The nanobody covered a patch of loops on a hydrophobin from the rust fungus Puccinia striiformis. One stretch was rich in serine and glycine, and another carried a pair of valines flanked by aspartates. Every structure and outcome here was computed, and binding was never measured.

Target sequence: MQSYNMFAISIVLLIQGKGAYSQSFGCSGNVKDHPFSGCVKHIYRQSKVDIMIAPWDNVVGAYDCSNTQHKKPTCCSNKSDMPATMDNIVWKRNCKEINGADIK

Starting nanobody: QVQLVESGGGLVQPGGSLRLSCAASGFAISDFVMSWVRQAPGEGFEWVSSIYQFGGTADGDSAKGRFTTSRDDAKNTLYLQMSNLQPEDTGVYYCATKHRNEDGEPVISWGQGTQVTVSS

Co-folded model of the target and the binder:
């Protein structure tokens, strides 16, 4: 590992910092009434999604879907929304985008 | 160019308070999760708290009930209000944000840190 101070000197431009699939996120206190953090995978040819509980990154204290097969982050209203497989319609009803917008 | 600069550390007696600041430039802090992380002498890093893109917060066990994380989007500055400080809170406090570098790899950008020392 390089000297700790080397990280402070390394300046990296953030490209399009709002990239939803690779962005760290949180739901509780952040997306109203949707505190449960999940990662979503669309099920091929079935109009369904599979939702897993989002992994927690202990270093920065946030959820992150980027190292999963379920690339799309989501915030859901019920504990039972994950882990689960559900119709797209149910997912859109129970959950939100991580910015609080309705899922289209 | 992403820069994070912490300030506000110092020497304080047990039970005291400090407010740390992290001035950010090169990006808008409201677009990312922003975190406070600390390192005590001779120890690894400990997550202290995070503030999410729309203002929700999460606290590590050491921060619950004593520390409050906030931000001022107009000043592009993250804050940590610490109260009832104890000797075990001594360490270097960093602000951090996780993002992707030019090669698409996840990286964490850190500030240089600000020293907090709690002793009689």
């Amino acid at each position: 590992m390089q000297s700790y101070n080397m990280f402070a000197i390394s300046i990296v431009l953030l490209i399009q910092g709002k990239g939803a699939y690779s962005q760290s996120f949180g739901c509780s206190g952040n997306v109203k009434d949707h505190p449960f953090s999940g990662c979503v995978k669309h099920i091929y040819r079935q109009s369904k999604v599979d939702i897993m509980i989002a992994p927690w990154d202990n270093v920065v204290g946030a959820y992150d879907c980027s190292n999963t097969q379920h690339k799309k982050p989501t915030c859901c209203s019920n504990k039972s929304d994950m882990p689960a497989t559900m119709d797209n319609i149910v997912w859109k009803r129970n959950c939100k985008e991580i910015n609080g917008a309705d899922i289209k | 160019q992403v820069q994070l600069v912490e300030s506000g550390g110092g020497l304080v007696q047990p039970g005291g308070s400090l407010r740390l600041s992290c001035a950010a430039s090169g990006f808008a802090i409201s677009d990312f999760v922003m975190s406070w992380v600390r390192q005590a002498p001779g120890e690894g890093f400990e997550w202290v708290s995070s503030i999410y893109q729309f203002g929700g917060t999460a606290d590590g066990d050491s921060a619950k009930g004593r520390f409050t994380t906030s931000r001022d989007d107009a000043k592009n500055t993250l804050y940590l209000q610490m109260s009832n400080l104890q000797p075990e809170d001594t360490g270097v406090y960093y602000c951090a944000t996780k993002h992707r570098n030019e090669d698409g790899e996840p990286v964490i950008s850190w500030g240089q840190g600000t020293q907090v020392t709690v002793s009689s």

Numbering runs sequentially along each chain, not by an antibody scheme. At the start, CDR1 reached from target G17 to F25 and over to V60, CDR2 lay against target N30 and G61, and CDR3 bridged to target D57 and D64. Framework W47 and W110 rested on target V60 and V59, respectively. Swaps always refer to the binder, and each design was compared with the parent, the best design up to that point.

The first design made the CDR2 swap F54L. The phenylalanine had packed against target N30 and N99, with its backbone hydrogen-bonded to N30. The design scored above the start and became the parent. The pose shifted, and leucine kept those contacts while adding target V31. A branched, flexible side chain probably fitted this spot better than a flat ring.

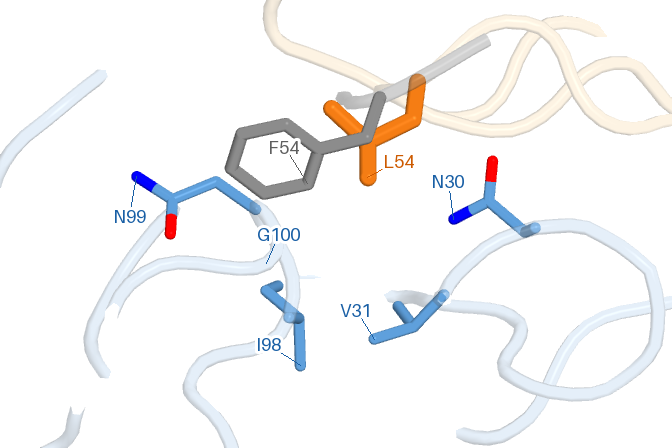
F54L beside target N30, V31 and N99, with the old side chain gray, the new one orange and target residues blue. Each close-up shows one of several predicted models, with close polar atoms joined by dashes; the description keeps to bonds found in a majority of the models.

Y52V and T57V came next, both in CDR2. Y52 had lain against target F25, G26, N30 and A62 and hydrogen-bonded to the G61 backbone, while T57 only grazed target G29. The predicted effect was strongly negative. V52 retained just target G26 and N30, V57 made no lasting contact, and binder L54 lost target V31. Losing the tyrosine's reach and hydroxyl was the likelier cause, though the swaps were not separated.

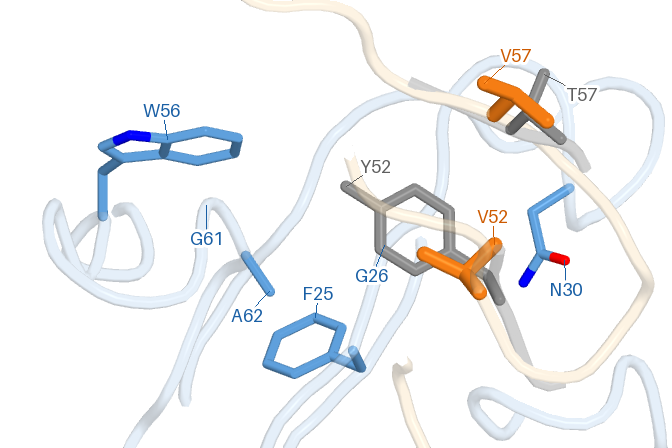
Y52V and T57V with target F25, G26, N30, G61 and A62.

F32N replaced a CDR1 ring that, in the parent's pose, only brushed target Q23. The design scored level with the parent and was not kept. Asparagine found no steady partner, so one nearly idle side chain had apparently replaced another.

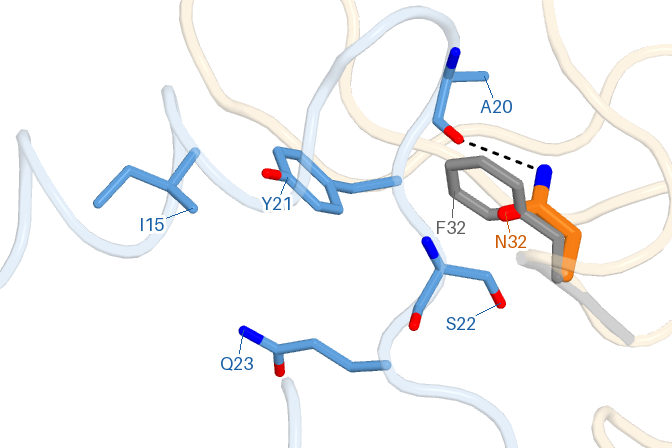
F32N near target Y21, S22 and Q23.

Y52G and L54A shrank two CDR2 side chains, the tyrosine spanning target F25 to A62 and the leucine against target N30, V31 and N99. Together they were predicted to weaken binding greatly. In a shifted pose, G52 hardly reached target N30, and A54 touched only that residue, keeping its backbone hydrogen bond. The loop seemed to need bulk as well as backbone contacts.

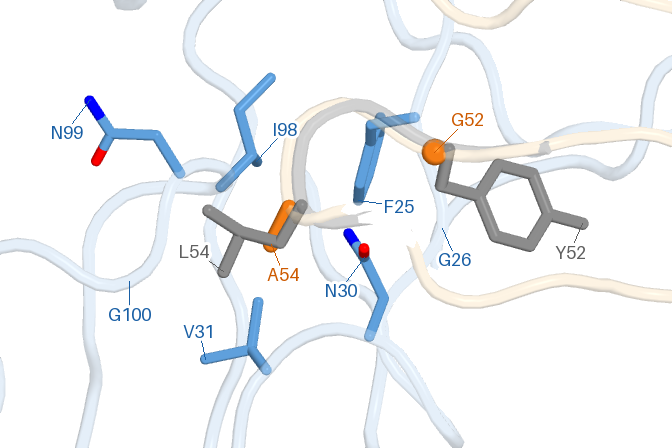
Y52G and L54A with target F25, G26, N30, V31 and N99.

Another design combined D31S, F32N and S35W in CDR1. The backbone of D31 had hydrogen-bonded to target Q23, which F32 skimmed, and S35 had sat against target V60, bonding to its backbone. This scored below the parent. Contacts at 31 and 32 were unchanged, but the pose moved, W35 bonded to the target V59 backbone instead, and binder K98 lost its salt bridge to target D57. Tryptophan may have been too large for the space beside V60.

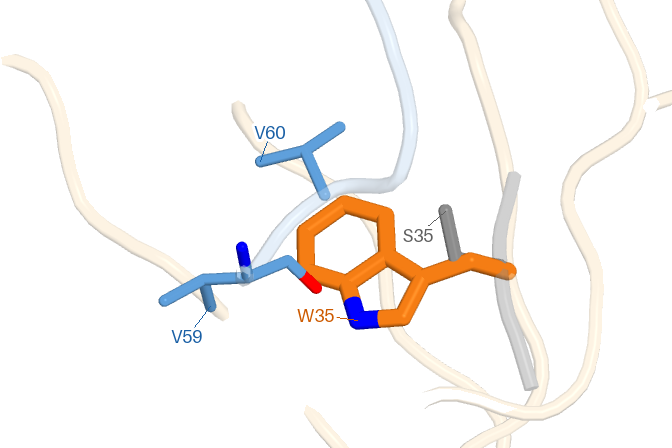
S35W against target V59 and V60.

G56L in CDR2 was paired with R100L in CDR3. G56 had made a backbone hydrogen bond to target N30, and R100 had hydrogen-bonded to target S22 and S66. The predicted effect was negative. The binder shifted, with L56 packing on target G29 and N30, and L100 lying against target Y21 and pairing with its backbone. Binder positions 54 and 56 both lost their bonds to N30, and the new greasy contacts probably failed to repay the polar ones lost.

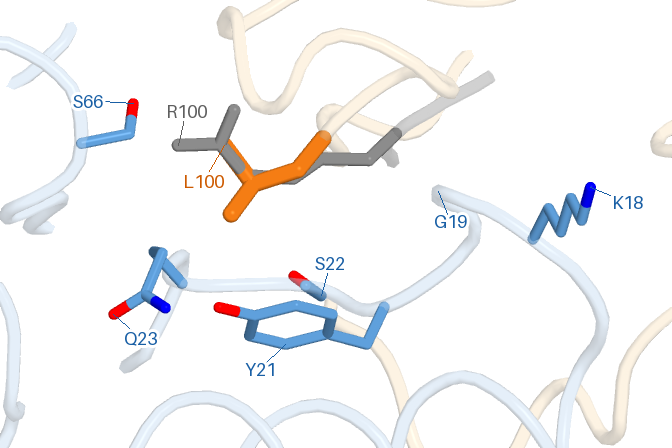
R100L among target Y21, S22, Q23 and S66.

L54G alone removed the side chain that touched target N30, V31 and N99. It was predicted to weaken binding. Glycine preserved the backbone hydrogen bond to N30 but none of the packing, which suggested that the leucine side chain itself contributed.

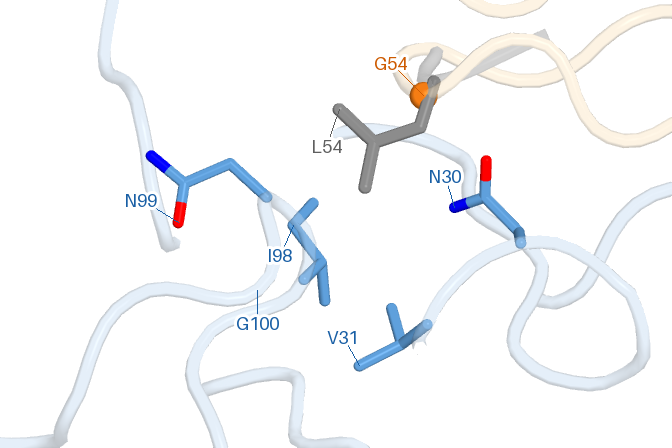
L54G facing target N30, V31 and N99.

F32N returned alongside V33S in CDR1. F32 had scarcely met target Q23, whereas V33 had packed against target S24, F25 and A62. The pair scored above the parent, and both swaps were carried forward. In an adjusted pose, N32 and S33 each hydrogen-bonded to the side chain and backbone of target S24, and binder Q53 settled against target F25 and I98. Since F32N alone had been neutral, V33S appeared to make the difference, perhaps by letting both residues engage this polar stretch.

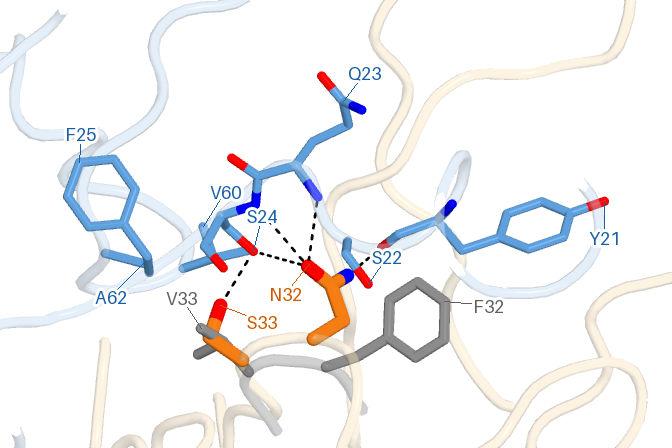
F32N and V33S along target Q23, S24 and F25.

F27L and S33H in CDR1 were then tried with P106V in CDR3. F27 had no regular partner, S33 was bonded to target S24, and P106 rested on target S66. The predicted effect was positive, and this design became the parent. H33 hydrogen-bonded to target S22, S24 and the V60 backbone while packing on V60 and A62. L27 met target A20, V106 met target Q23, binder G26 paired backbones with A20, and binder N32 moved its bonds from S24 to S22. Histidine's ability to span two target loops plausibly helped, but no swap was tested alone.

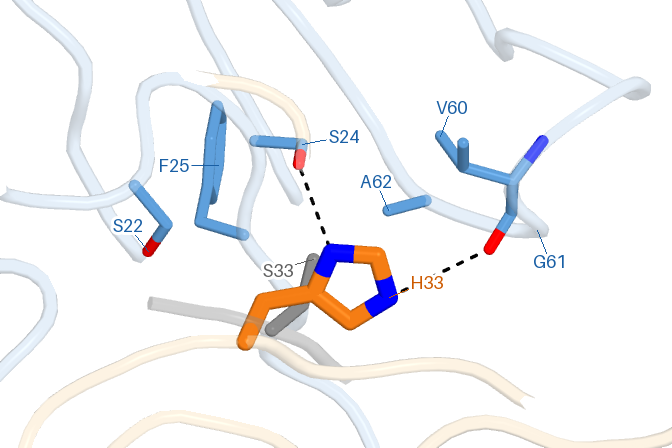
S33H with target S22, S24, V60 and A62.

The next design carried L27Y, S35V and G56R. L27 had packed on target A20, S35 had bonded to the target V60 backbone, and G56 had bonded to target N30. It scored far below the parent. No reliable pose emerged, so contacts could not explain the result. Valine lacks serine's hydroxyl and the other two swaps added bulk, any of which could have mattered.

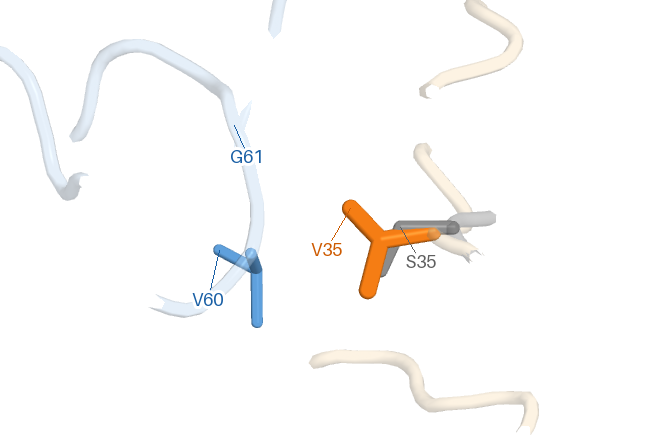
S35V, overlaid on the parent's pose, near target V60 and G61.

G26A in CDR1 was combined with K98W and I108P in CDR3. Binder G26 had paired backbones with target A20, K98 had formed salt bridges to target D57 and D64, and I108 had covered target V59 and V60. Binding was predicted to weaken sharply. In the altered pose, A26 had no stable contact, W98 lay on target V60, and P108 just grazed target L13. Losing charge pairing, valine packing and a backbone bond at once was probably too much.

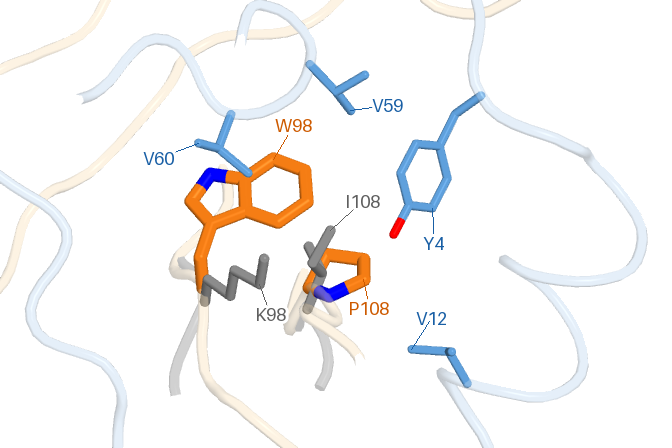
K98W and I108P with target V12, V59 and V60, the old binder overlaid on the new pose.

S35Y, K98H and H99A changed the serine bonded to target V60, the lysine between target D57 and D64, and a CDR3 histidine resting on target A20. The predicted effect was heavily negative. The pose changed, leaving Y35 against V60 without the hydrogen bond, H98 bonded to target S24, and A99 without a partner. Binder G26 and L27 also let go of A20. Histidine, shorter and mostly uncharged, was likely a poor substitute for lysine, although the other swaps may have shared the blame.

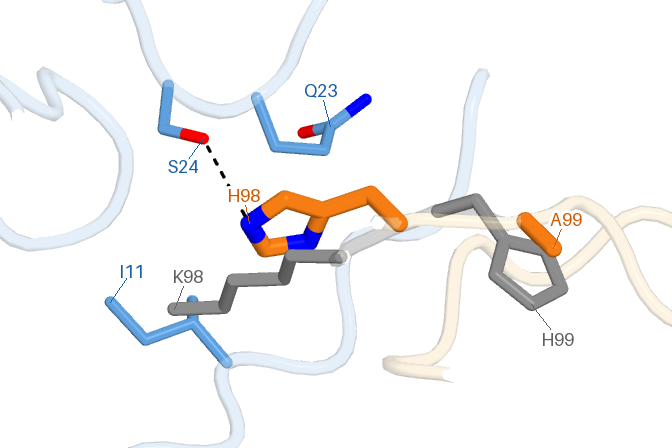
K98H and H99A near target Q23 and S24, the old binder overlaid on the new pose.

H33Q, S50N and H99E touched all three CDRs. H33 had linked target S24 and V60, S50 had bonded to the backbone of target V60 and G61, and H99 had leaned on target A20. This design scored well below the parent. The complex could not be placed with confidence, leaving the cause open. Asparagine might have crowded the site that serine filled.

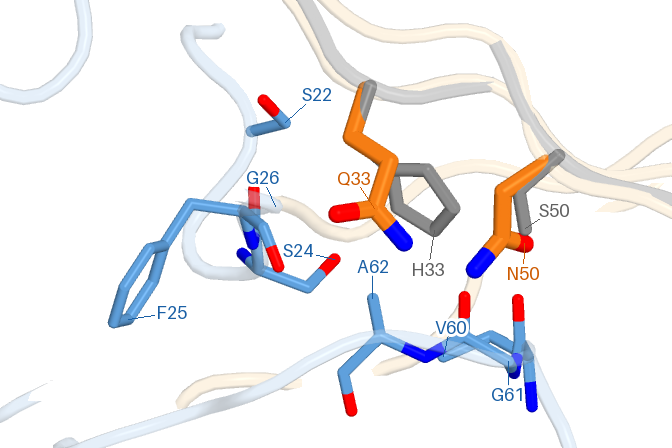
H33Q and S50N, overlaid on the parent's pose, with target S24, V60, G61 and A62.

H33S, Y52L and I108G trimmed the histidine between target S24 and V60, the tyrosine on target F25 and A62, and the isoleucine on target V59 and V60. The predicted effect was large and negative. There was no trustworthy pose to inspect. Serine had served at position 33 in an earlier parent, so the other swaps, or the combined loss of bulk, seemed more suspect.

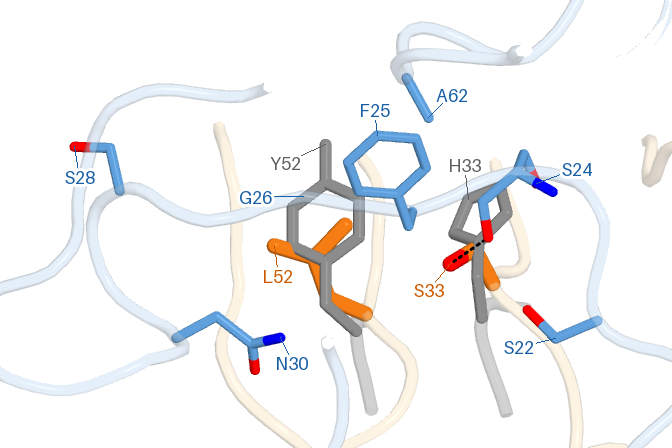
H33S and Y52L with target S24, F25, N30 and A62.

V106F enlarged the CDR3 residue that packed against target Q23. It was predicted to weaken binding. The ring kept Q23 and added target S66, while binder W47 lost a hydrogen bond to the target V60 backbone. The contacts did not clearly explain the drop, though a large aromatic may have suited these polar neighbours poorly.

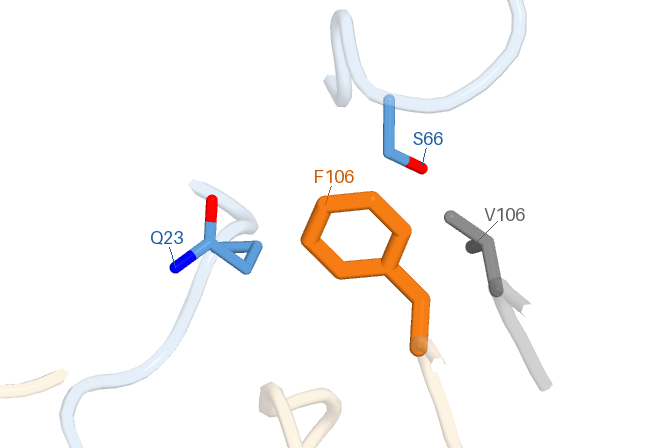
V106F beside target Q23 and S66.

N32L was paired with Y52L. N32 had packed on target Y21 and S22 and hydrogen-bonded to S22, while Y52 had covered target F25, G26, N30 and A62 and bonded to G61. The design scored far below the parent. The pose slid, with L32 touching only target S22 and L52 only target G26 and N30. Binder H33 and Q53 found new hydrogen bonds, but binder G26 and L27 left target A20. Neither leucine could supply a side-chain hydrogen bond, which probably mattered.

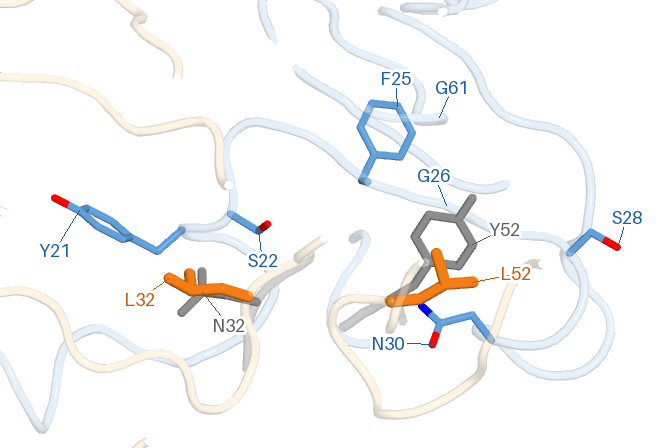
N32L and Y52L with target Y21, S22, F25, N30 and G61.

The best design overall carried F27L, F32N, V33H, F54L and P106V. It scored far above the start, and its interface was predicted with confidence.

Final nanobody: QVQLVESGGGLVQPGGSLRLSCAASGLAISDNHMSWVRQAPGEGFEWVSSIYQLGGTADGDSAKGRFTTSRDDAKNTLYLQMSNLQPEDTGVYYCATKHRNEDGEVVISWGQGTQVTVSS

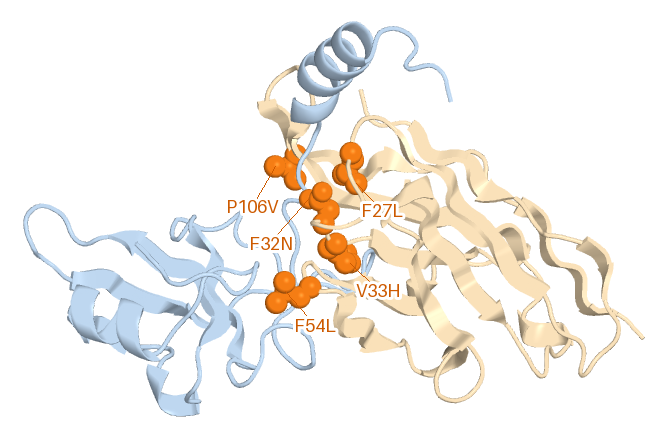
The final complex, with the target pale blue, the binder pale orange and side chains differing from the start as orange spheres.

The predictions favored a binder that held target A20 to S24 and V59 to A62 together. That meant polar side chains at binder 32 and 33, with asparagine facing target S22 and histidine spanning both loops. Small serines at binder 35 and 50 bonded to the exposed backbone around target V60, while binder W47, I108 and W110 covered the valine pair. Binder 52 appeared to need tyrosine's ring and hydroxyl, and binder 98 a long, positive side chain for target D57 and D64. Every design that changed 35, 52 or 98 scored lower, though always with other swaps present.

Single swaps gave the clearest guidance, favoring leucine over phenylalanine or glycine at binder 54, and valine over phenylalanine at binder 106. The predictions argued against adding bulk at binder 35 or 56, shrinking the CDR2 side chains that packed on the target, and trading hydrogen bonds or salt bridges for hydrophobic contact alone.